# Substitutions in a minibinder against a recombinase

Recombinase target: MRDTVDQFKKRYGAKVMAYEYLITNEDTWMGFVSAMCDLREETDKPLKIKVTASGKRSLSQNAFQHVIYGEISKYLVSKGRNDWTPAYTKENLKNNFLGWEEKEYIDVKTGVKSYRSVLRSTSKLDKGESYLFTTAILEWSESIGCKIRIPEDSEYMKLKRTQTE

Starting minibinder: MSKSDRLHRAALRALRKARRYLKLFDRLMRKAANAKDPEERERYIELAWRALKREDRYRKRYQRLMKALMEELQREAA

Every structure here was predicted, and every binding outcome was inferred from those predictions rather than measured.

Round 1. Engineered into the starting binder, arginine 59 to tyrosine and methionine 66 to arginine greatly loosened predicted binding. On the binder's second helix, Arg59 had rested against target Trp100 and hydrogen-bonded to Ser117, while Met66 had touched target Tyr88 and Asn92. The variant could not be placed reliably on the target, so neither substitution could be singled out, and both were dropped.

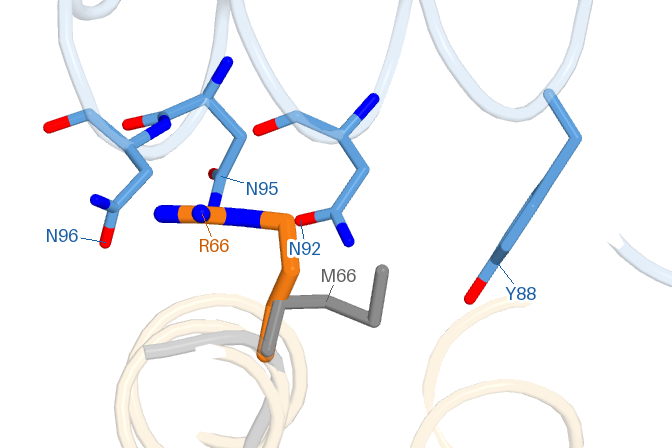
Methionine 66 to arginine, overlaid on the earlier pose near target Tyr88 and Asn92, with the old side chain gray, the new one orange and target residues blue. Throughout, dashed lines are the polar contacts of just the one model drawn; the text goes by what most predictions agree on, which may be fewer bonds.

Round 2. Leucine 73 to phenylalanine appeared to improve modelled binding. Near the end of the second helix, the leucine had sat among target Arg81, Trp84 and Trp140. Phenylalanine kept these neighbours and also reached target Leu76, suggesting that it filled this largely hydrophobic pocket more completely. This variant became the working design.

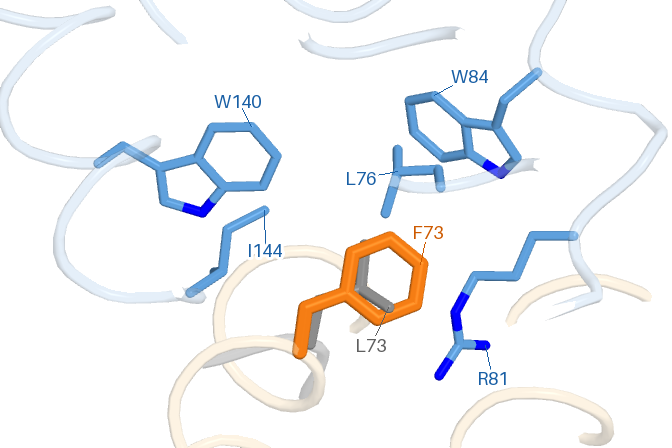
Leucine 73 to phenylalanine among target Leu76, Arg81, Trp84 and Trp140.

Round 3. With alanine 33 to leucine in place, the binder was predicted to underperform the working design. The first-helix alanine had only grazed target Thr110, whereas leucine pressed against both Lys109 and Thr110 in that loop. The added contact did not explain the loss, and alanine stayed.

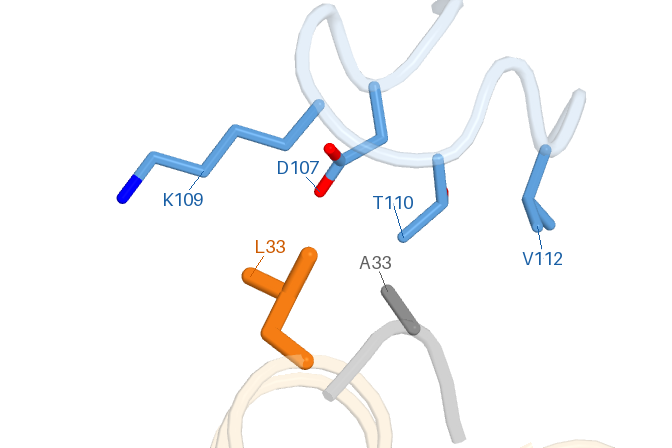
Alanine 33 to leucine beside target Lys109 and Thr110.

Round 4. What arginine 59 to serine and phenylalanine 73 to valine did to predicted binding was weaken it sharply. Serine lost the hydrogen bond to target Ser117 and scarcely reached Trp100, while valine gave up target Leu76 and Trp84. Either shortened side chain could have been responsible, and neither was kept.

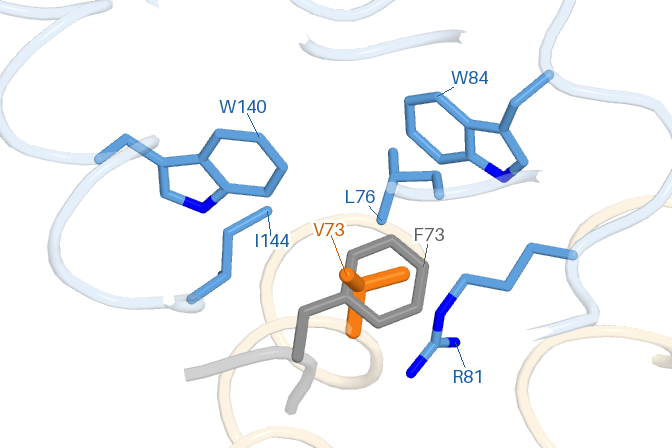
Phenylalanine 73 to valine with target Leu76, Arg81, Trp84 and Trp140.

Round 5. The effect of phenylalanine 73 to aspartate on computed binding was negative. Aspartate formed a salt bridge with target Arg81 but lost the ring's packing against Leu76, Trp84 and Trp140. The charge pair apparently could not replace that hydrophobic contact, so phenylalanine remained.

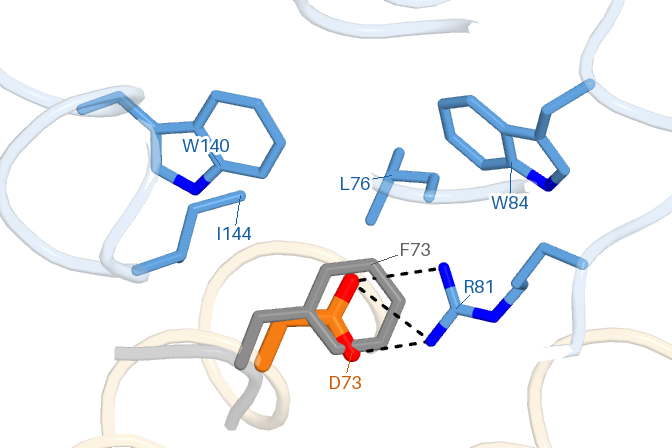
Phenylalanine 73 to aspartate with target Leu76, Arg81, Trp84 and Trp140.

Round 6. Methionine 70 to phenylalanine was flagged as a possible gain in predicted affinity. On the second helix, methionine had touched target Asn96 and Phe97, with a backbone hydrogen bond to Trp140. The ring preserved these and added target Trp84, Asn92 and Leu93. The broader packing may have helped in this setting, and Phe70 joined the working design.

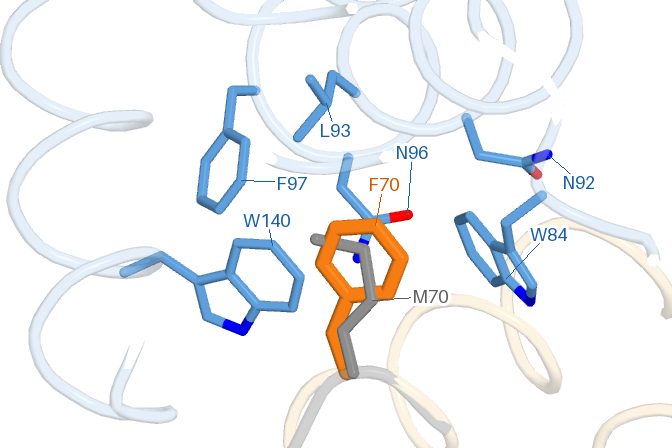
Methionine 70 to phenylalanine among target Trp84, Leu93, Phe97 and Trp140.

Round 7. Engineered into the working design, leucine 15 to arginine and methionine 66 to isoleucine tightened modelled binding. Binder Leu15, on the first helix, had lacked a steady partner, but arginine lay against target Tyr88 and formed a salt bridge with Glu91. Isoleucine kept target Asn92, lost Trp84 and gained a backbone hydrogen bond to Asn96. The salt bridge was a plausible contributor, though never isolated, and both substitutions were carried forward.

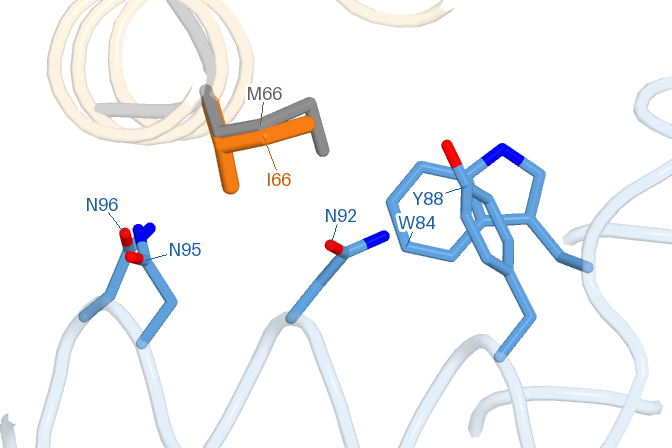
Methionine 66 to isoleucine near target Trp84, Asn92 and Asn96.

Round 8. Isoleucine 66 to lysine with lysine 67 to isoleucine appeared to impair predicted binding. Binder Lys66 added hydrogen bonds to target Tyr88 and Asn92, while position 67 only brushed the target before and after. Partly burying a charge may have cost more than the bonds returned, although the neighbouring substitution could also have mattered. Both were discarded.

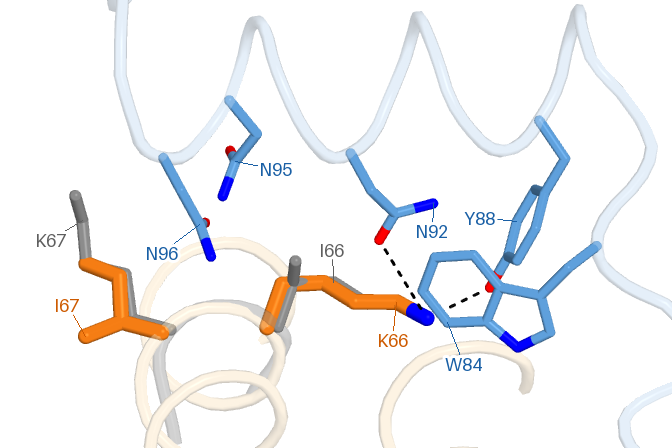
Isoleucine 66 to lysine and lysine 67 to isoleucine near target Tyr88, Asn92 and Asn96.

Round 9. With histidine 8 to asparagine and phenylalanine 70 to glycine in place, the binder was predicted to outbind the working design. The first-helix histidine had touched target Asp83, Trp84 and Tyr88, hydrogen-bonding only to the last, whereas asparagine hydrogen-bonded to all three. Glycine surrendered the ring's packing but kept the backbone bond to target Trp140, and binder Asp5 regained a salt bridge with target Arg81. The polar gains may have outweighed the lost packing. Both substitutions were kept.

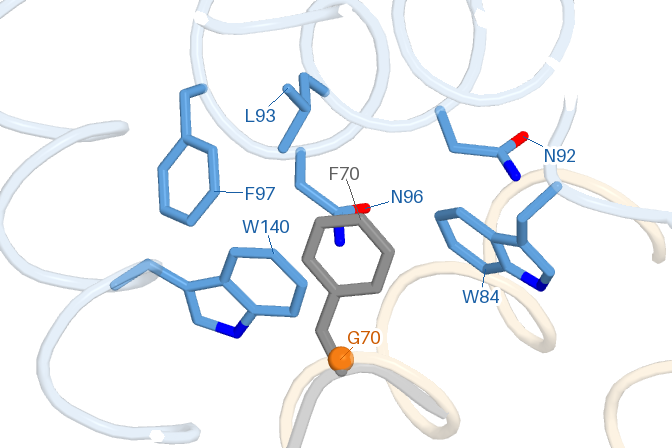
Phenylalanine 70 to glycine with target Trp84, Leu93, Phe97 and Trp140.

Round 10. What leucine 22 to methionine did to modelled binding was leave it much as it was. Both side chains leaned from the first helix onto target Arg116, presumably offering similar nonpolar surface. The working design retained leucine.

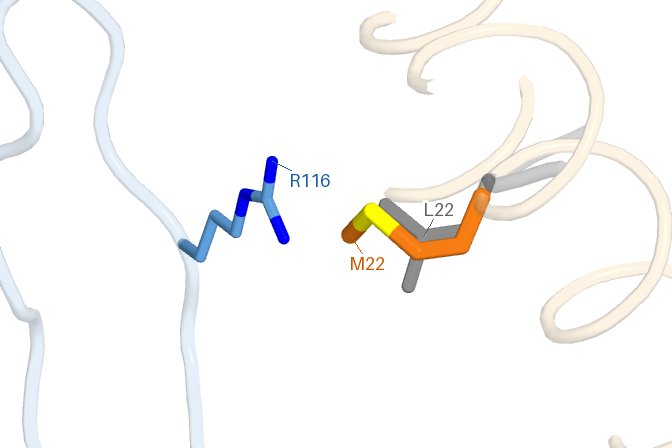
Leucine 22 to methionine beside target Arg116.

Round 11. The effect of aspartate 26 to glutamate on predicted binding was roughly neutral. Either acid at this first-helix position formed a salt bridge with target Arg116, whose flexible side chain probably accommodated the extra length. Aspartate stayed.

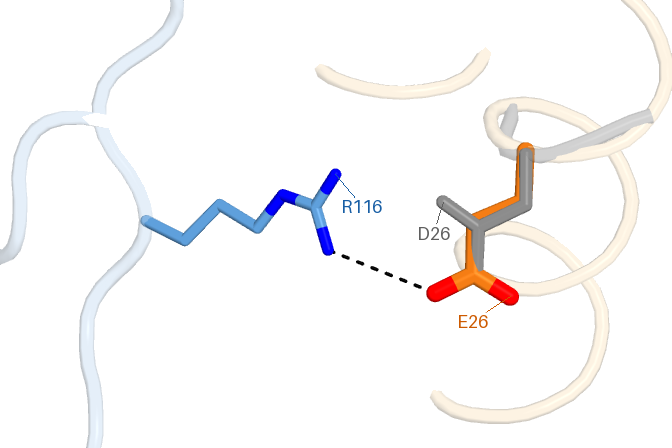
Aspartate 26 to glutamate beside target Arg116.

Round 12. Lysine 67 to phenylalanine with glycine 70 to phenylalanine was flagged as possibly making no difference to computed affinity. Binder position 67 traded a backbone hydrogen bond to target Asn96 for packing against it. Phe70 recovered its broad contacts, including target Trp84, Leu93 and Phe97, while binder Tyr62 lost its hydrogen bond to target Glu91. The contacts left it unclear why so much packing brought no gain, and the pair was not adopted.

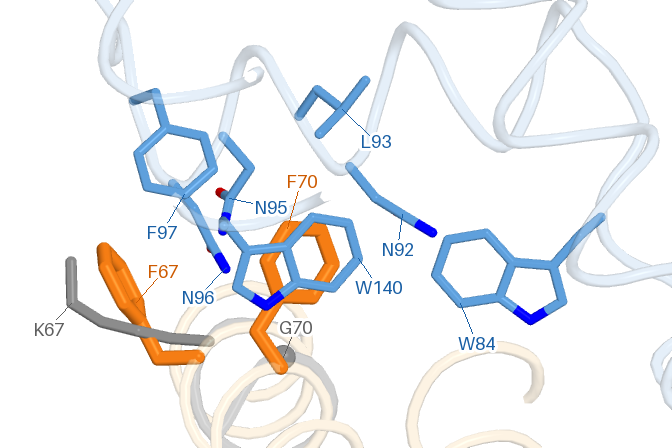
Lysine 67 and glycine 70, each to phenylalanine, near target Trp84, Asn96 and Trp140.

Round 13. Engineered into the working design, isoleucine 66 to histidine and glutamate 76 to alanine severely loosened predicted binding. Binder Ile66 had rested on target Asn92, and Glu76, near the binder's end, had formed a salt bridge with target Arg81. No dependable model of the complex emerged, so a poorly fitting ring and a missing charge both remained possible causes. Neither substitution was kept.

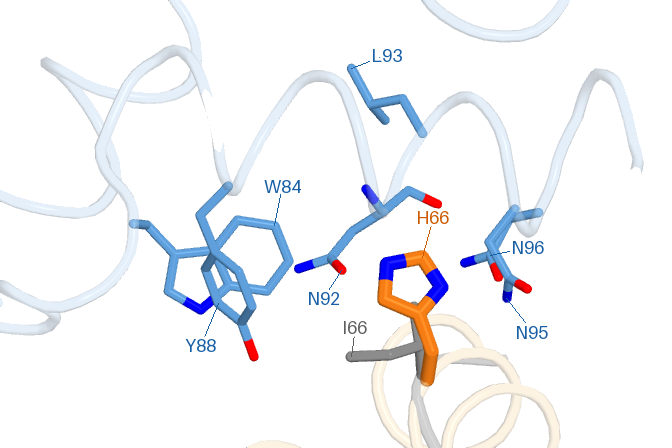
Isoleucine 66 to histidine, overlaid on the earlier pose near target Tyr88, Asn92 and Asn96.

Round 14. Alanine 33 to glycine appeared to have essentially no effect on modelled binding. Alanine by now lay against target Lys109, whereas glycine only skimmed Lys109 and Thr110. Binder Met29 and Trp49 picked up contacts nearby, so the methyl group was perhaps unimportant or its loss was offset. Alanine was retained.

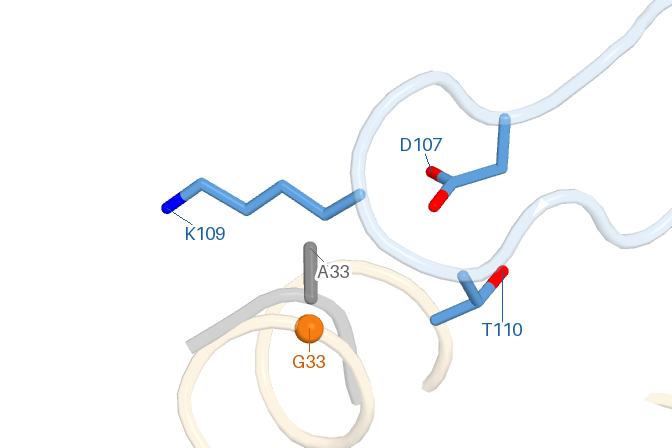
Alanine 33 to glycine beside target Asp107, Lys109 and Thr110.

Round 15. With lysine 67 to phenylalanine and phenylalanine 73 to methionine in place, the binder was predicted to roughly match the working design. Binder Phe67 added packing against target Asn96. Met73 reached the same target residues as the ring had, including Leu76, suggesting that hydrophobic reach mattered more than aromaticity. The working design was left unchanged.

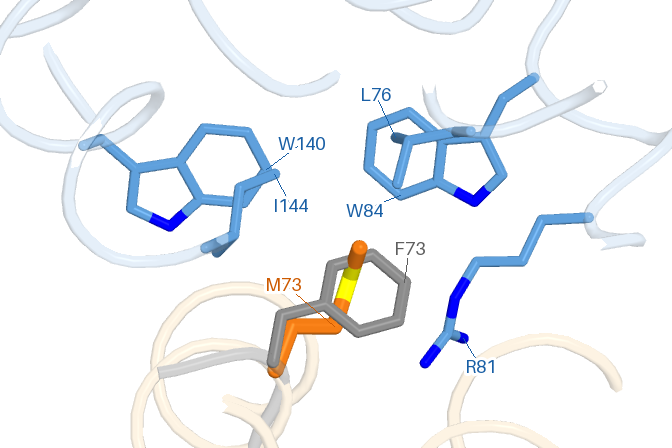
Phenylalanine 73 to methionine among target Leu76, Arg81, Trp84 and Trp140.

The best design came from round 9 and was predicted to bind far better than the start. It carried Asn8, Arg15, Ile66, Gly70 and Phe73.

Final minibinder: MSKSDRLNRAALRARRKARRYLKLFDRLMRKAANAKDPEERERYIELAWRALKREDRYRKRYQRLIKALGEEFQREAA

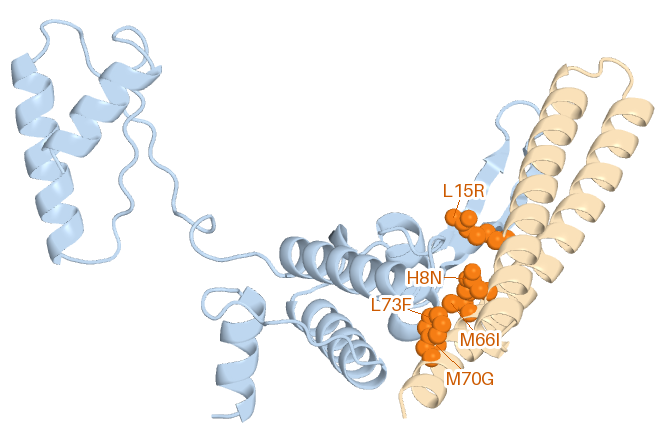
The final complex, with the target pale blue, the binder pale orange and side chains differing from the start as orange spheres.

The predictions favored a large hydrophobic side chain at binder position 73, reaching target Leu76 alongside Trp84 and Trp140. Phenylalanine served, and methionine appeared to as well. Position 70 kept its backbone bond to target Trp140 with every residue tried; phenylalanine beat methionine there, yet the best design had glycine. Hydrogen-bonding Asn8, Arg15 opposite target Glu91, and aliphatic Ile66 all belonged to favored pairs, though none was tested alone.

The modelled interface also retained binder Arg59 against target Trp100 and Ser117, and binder Asp5 and Glu76 against target Arg81. Target Arg116 accepted either acid at binder position 26, and leucine or methionine at 22. The predictions disfavored aspartate at binder position 73 and leucine at 33. On paired evidence only, they also argued against valine at 73, against arginine, lysine or histidine at 66, and against replacing binder Arg59 or Glu76.